# A Helical Minibinder for a Turicibacter Acetyltransferase

The target, a GNAT family acetyltransferase from Turicibacter: MKHLGTCRLDTSRLYLRRFKVSDATMVFENWSSDDEVTQFVAWPTHEDLETTERILVNWEAAYQLLNTYQWAIVDRQSDEVIGSISLFQFHRRGRRHYCELGYCLAKRYWNQGLTTEAAKTVLQFAFEQIGVDGVIAKHDVRNVASGRVMQKLGMTHDKLVRRAVLNGRREWVDCDTYVILKENFDLDG

The starting binder, 65 residues long: MNEEIIKELSEIYEIVDDLDEKLFKIYKKYGHNEEEREKIFSIFAIFYQLLNDLKYAIEEVKRKQ

The site centered on a target helix that presented Glu50 through Gln64. The binder's first helix met target Arg54 with Asp17, Asp20 and Glu21, and laid Phe24 against target Glu50, Glu53, Arg54 and Val57. From its second helix, Phe41, Phe44, Ala45 and Tyr48 covered the target from Val57 to Leu65. All structures and outcomes were computed, not measured, so every statement about binding is a prediction from a modeled interface.

## Round 1: F44W, Y56F, E60R

Predicted affinity fell with F44W, Y56F and E60R, leaving the starting design as the running best. Binder Trp44 covered target Val57, Asn58 and Ala61, just as the smaller phenylalanine had. Binder residue 56 stayed against target Gln89, and residue 60 still lacked a partner. Elsewhere, binder Lys62 reached target Trp172, but binder Arg37 lost its salt bridge to target Glu60.

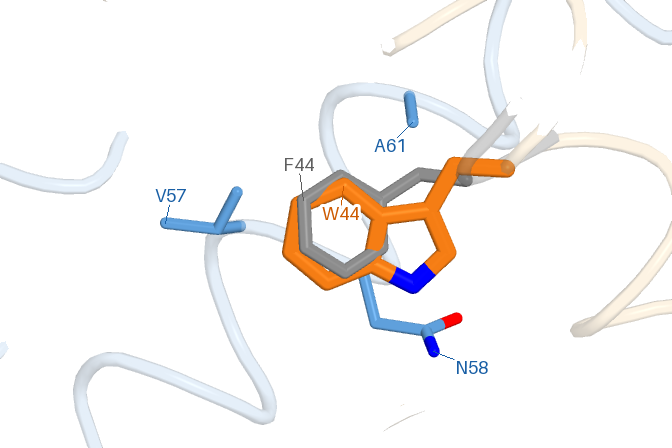
F44W beside target Val57, Asn58 and Ala61, with the old side chain gray, the new one orange and target residues blue. The close-ups each come from a single predicted structure, whose polar contacts are dashed; some don't hold up in repeat predictions, and the text doesn't count them.

## Round 2: E21R, K28R, F44Y

The variant with E21R, K28R and F44Y was predicted to bind more weakly. Replacing binder Glu21 with arginine put a positive charge beside target Arg54, a plausible source of repulsion. Binder Arg28 preserved the salt bridge to target Glu50, and binder Tyr44 kept the phenylalanine's partners, but other contacts lapsed, including binder Asp17's hydrogen bond to target Arg54.

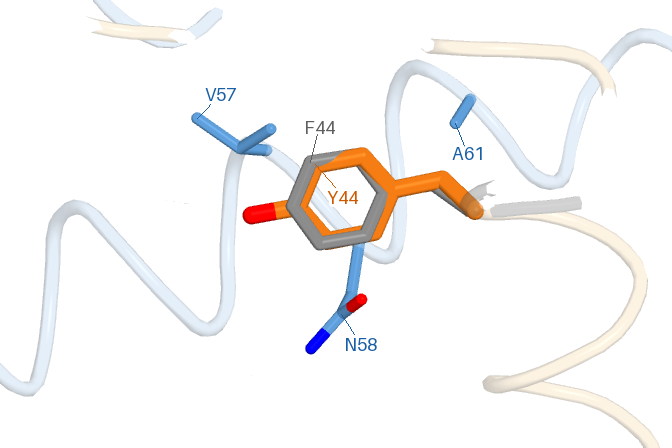
F44Y with target Val57, Asn58 and Ala61.

## Round 3: D17N, Q49M, E60Q

Computed binding went down with D17N, Q49M and E60Q. Binder Asp17 had held target Arg54 through a salt bridge and a backbone hydrogen bond, whereas neutral asparagine only grazed it, suggesting that the charge mattered. Binder residue 49 also traded a hydrogen bond to target Asn67 for packing against Leu65. Binder residue 60 remained unengaged.

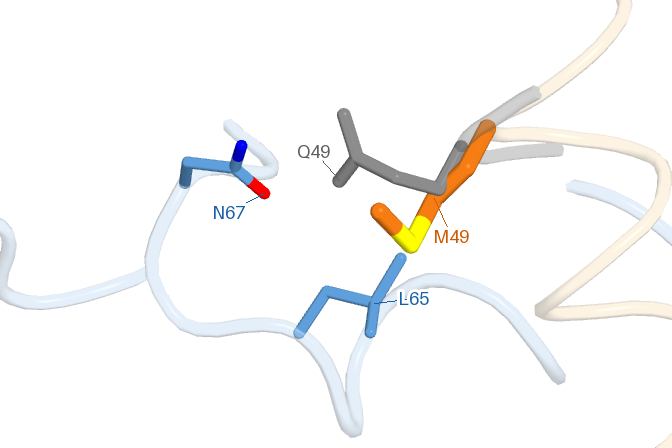
Q49M near target Leu65 and Asn67.

## Round 4: K28Q, F41P, Y56L

K28Q, F41P and Y56L brought a large predicted loss. The binder could not be placed reliably, so its new contacts were unknown. Proline is a likely culprit: it cannot donate a helical backbone hydrogen bond, and it removed a ring that had covered target Val57, Glu60 and Ala61. K28Q also removed the charge paired with target Glu50.

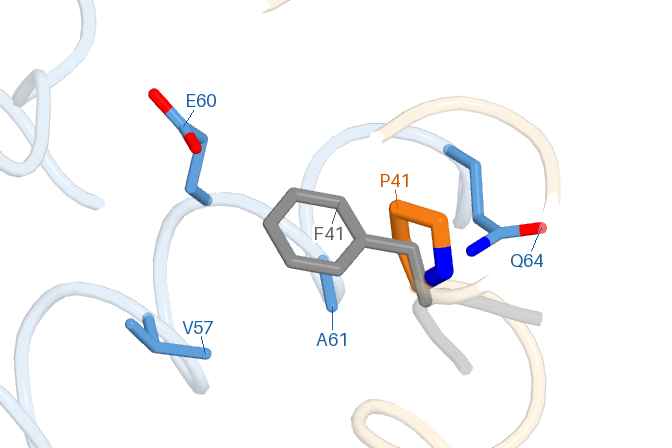
F41P with target Val57, Glu60, Ala61 and Gln64.

## Round 5: Y27W, F41M, E59D

Together, Y27W, F41M and E59D were predicted to diminish binding. Binder Trp27 reached target Val21 in addition to Val57, while binder residue 59 still only brushed target Gln89. Binder Met41 retained the phenylalanine's packing partners but lost the backbone hydrogen bond to target Gln64. A flexible chain may have suited this surface less well than a flat ring.

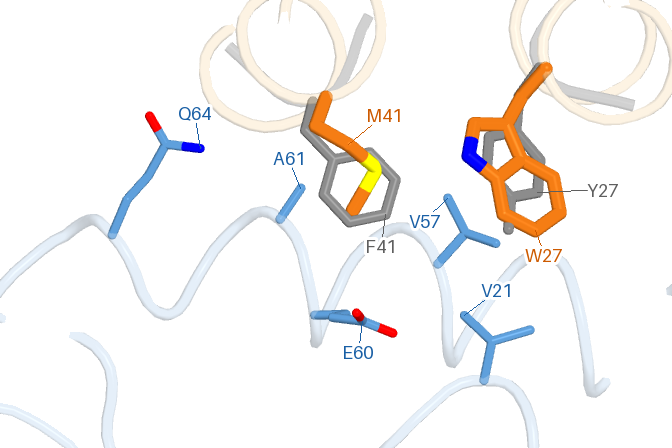
F41M and Y27W among target Val21, Val57, Glu60, Ala61 and Gln64.

## Round 6: R37M, A45S, E60R

With R37M, A45S and E60R, predicted affinity fell. Uncharged binder Met37 gave up the salt bridge to target Glu60, and binder Arg60 found no lasting partner. Binder Ser45 lay against target Ala61 instead of Gln64 and Leu65, perhaps placing its hydroxyl in overly nonpolar surroundings. New contacts, including a salt bridge from binder Glu14 to target Arg170, did not compensate.

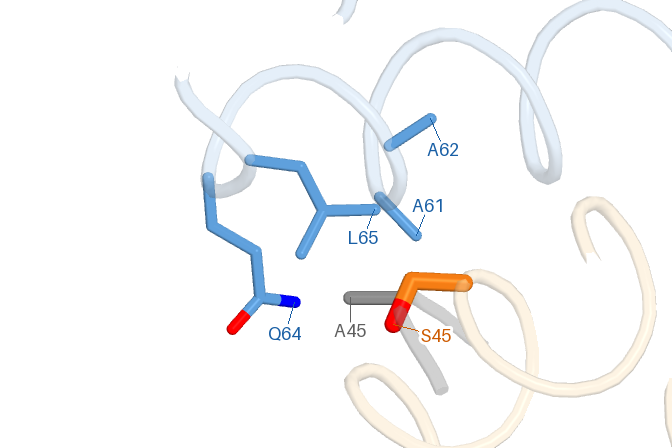
A45S beside target Ala61, Ala62, Gln64 and Leu65.

## Round 7: D20N, E21I, F47L

Computed binding held roughly steady with D20N, E21I and F47L, and the edits were not kept. Binder Asn20 hydrogen-bonded to target Arg54 and Asn58, possibly making up for the aspartate's salt bridge. Binder Ile21 rested against target Arg54 as glutamate had, and binder residue 47 stayed out of the interface.

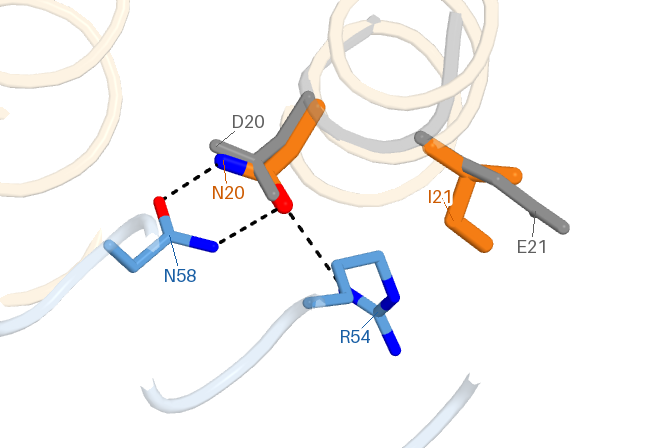
D20N and E21I with target Arg54 and Asn58.

## Round 8: F24I, K28N, A45I

Predicted affinity fell steeply with F24I, K28N and A45I. No dependable complex emerged. Isoleucine probably could not reproduce binder Phe24's broad coverage of the target helix, and asparagine lacked the charge to pair with target Glu50. Branched binder Ile45 may also have crowded target Gln64 and Leu65.

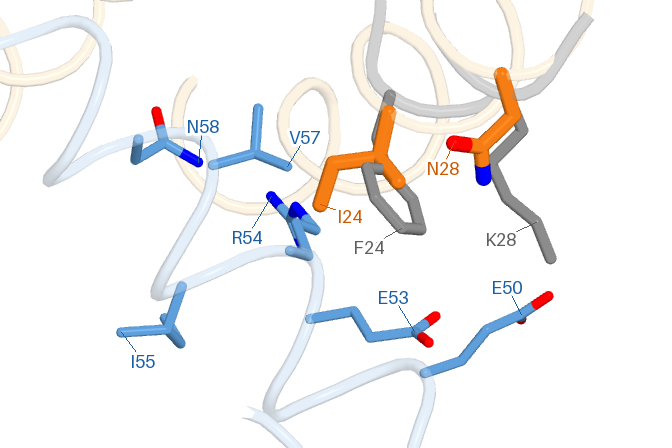
F24I and K28N laid onto the earlier design's pose, near target Glu50, Glu53, Arg54 and Val57.

## Round 9: F41Y, S42K, Y56W

The variant with F41Y, S42K and Y56W was predicted to bind more tightly and became the running best. Binder Tyr41 kept the phenylalanine's contacts and added a hydrogen bond to target Glu60, a natural acceptor for a hydroxyl, although that glutamate lost its salt bridge with binder Arg37. The broader ring of binder Trp56 reached target His91 as well as Gln89. Binder residue 42 still only skimmed target Gln64. No edit could be credited alone.

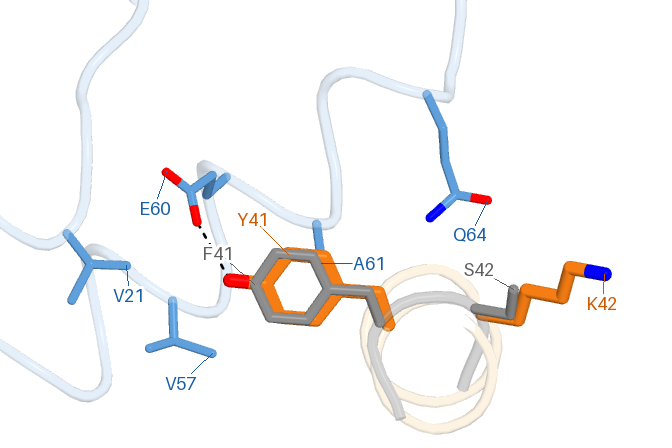
F41Y and S42K with target Val57, Glu60, Ala61 and Gln64.

## Round 10: E21L, V61T, K62Q

Adding E21L, V61T and K62Q produced a predicted gain, and all three joined the running best. Binder Leu21 stayed against target Arg54, whose hydrocarbon stem can accommodate a nonpolar neighbor. Where binder Lys62 had scarcely met target Ala164, glutamine settled against target Arg163 and Trp172, possibly anchoring the end of the second helix. Binder residue 61 remained without a steady partner, and binder Trp56 lost contact with target His91.

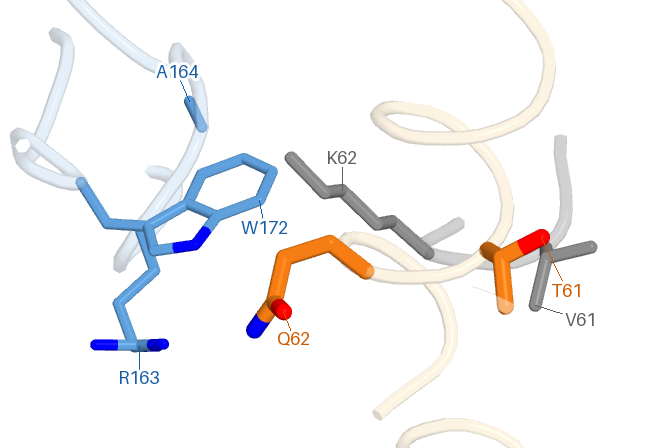
K62Q and V61T near target Arg163, Ala164 and Trp172.

## Round 11: L19I, I26V, R37K

Computed binding went down sharply with L19I, I26V and R37K. None of these binder positions touched the target consistently before or after, so their contacts did not explain the result. Altered packing within the binder may have shifted its helices, since binder Asp17 and Asp20 each lost a contact with target Arg54, and binder Tyr41 left target Val57.

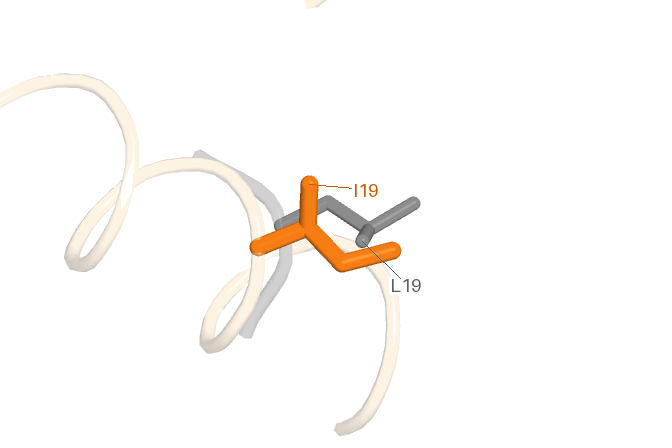
L19I, with no target residue close enough to be drawn.

## Round 12: D20F, L21E, A45F

D20F, L21E and A45F were predicted to diminish binding greatly. The bound arrangement became uncertain. L21E merely restored the starting residue, which casts more suspicion on the two rings. Binder Phe20 could not supply the aspartate's polar bonds to target Arg54 and Asn58, and binder Phe45 was probably too large for the alanine's place.

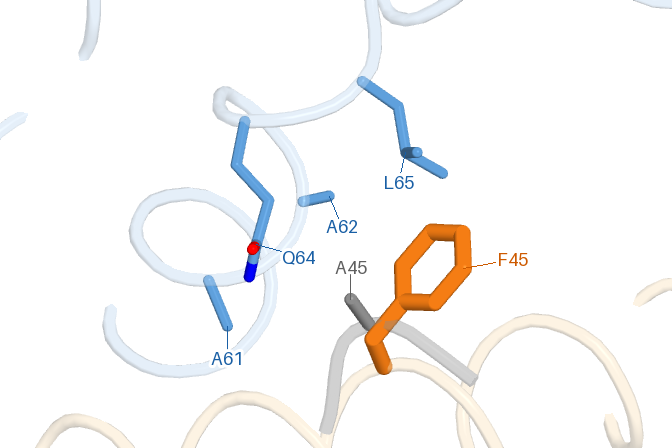
A45F with target Ala61, Ala62, Gln64 and Leu65.

## Round 13: F44W, A45Y, K55V

F44W, A45Y and K55V gave a large predicted loss. Binder Trp44 gained a hydrogen bond to target Asn58 but left Ala61, while binder residue 45 exchanged target Gln64 for Ala61 and kept Leu65. Binder Val55 lost the lysine's faint contacts with target Ala42 and Leu166. Two enlarged neighbors may have distorted the fit more than new hydrogen bonding could repay.

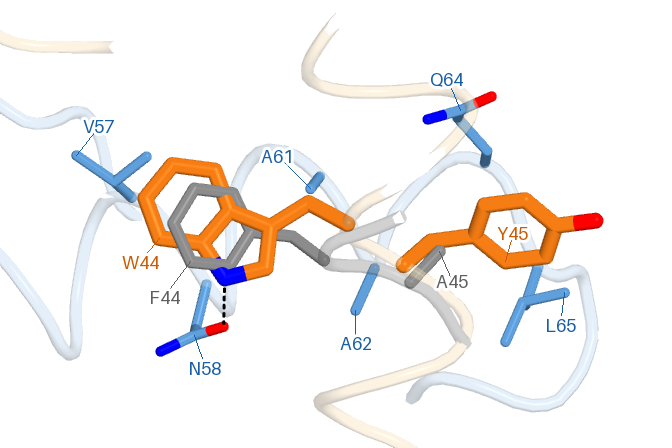
F44W and A45Y along target Val57, Asn58, Ala61, Gln64 and Leu65.

## Round 14: Y41F, W56Y, Q62M

Predicted affinity was essentially unchanged by Y41F, W56Y and Q62M, so the running best stood. Binder Phe41 lacked the hydrogen bond to target Glu60, binder Tyr56 still met target Gln89, and binder Met62 kept target Arg163 and Trp172. Two edits from round 9 were thus reversed without evident cost. Either they mattered little in this setting or methionine offset their removal.

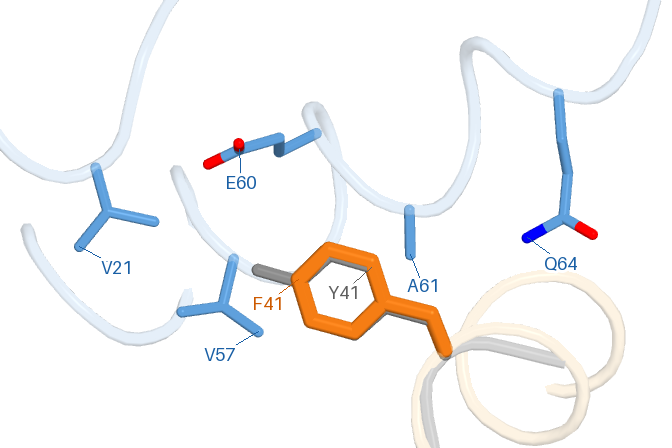
Y41F beside target Val57, Glu60, Ala61 and Gln64.

## Round 15: F24K, K42R, E59V

With F24K, K42R and E59V, the binder was predicted to bind far more weakly. Its position on the target could not be established. Losing the binder's Phe24 ring, as in round 8, seems the likeliest cause, although E59V also replaced a residue that had leaned on target Trp172.

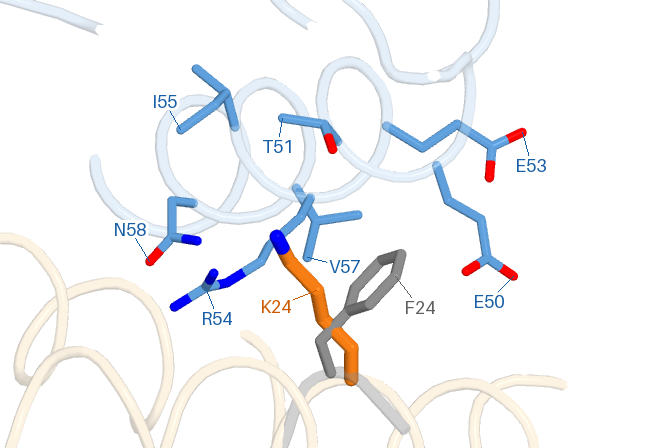
F24K laid onto the earlier design's pose, near target Glu50, Glu53, Arg54 and Val57.

## The resulting design

The overall best design came from round 10: MNEEIIKELSEIYEIVDDLDLKLFKIYKKYGHNEEEREKIYKIFAIFYQLLNDLKWAIEETQRKQ

It carried E21L, F41Y, S42K, Y56W, V61T and K62Q, and was predicted to bind far more tightly than the start. Its confidently modeled interface retained the central contacts, while binder Ile58, Glu59 and Gln62 gathered around target Trp172.

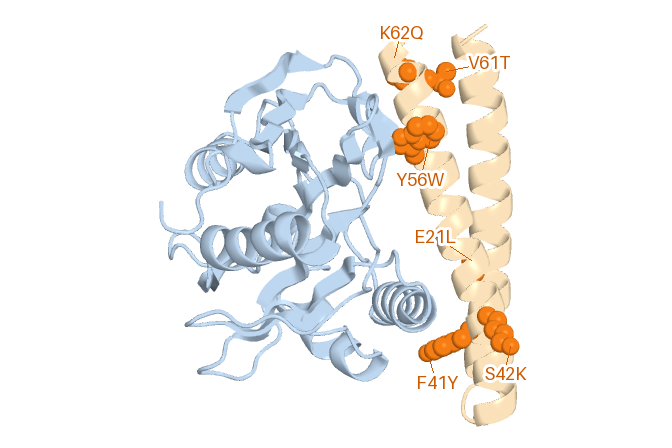
The whole final complex, with the target pale blue, the binder pale orange and side chains that differ from the start as orange spheres.

## What this target wants from a binder

The predictions favored aromatic coverage of the target helix: phenylalanine at binder positions 24 and 44 and phenylalanine or tyrosine at 41, alongside Tyr27 and the unvaried Tyr48. Around target Arg54, they favored aspartate at binder position 17, a small hydrogen-bonding residue at 20 and an aliphatic one, or at least no positive charge, at 21. Binder Lys28 complemented target Glu50 and Glu53, while glutamine or methionine at binder position 62 suited target Arg163 and Trp172.

Because edits came in groups, these preferences remain inferences. The predictions argued against replacing binder Phe24, enlarging Phe44 or Ala45, putting proline in the second helix, or assuming that conservative edits away from the interface are harmless.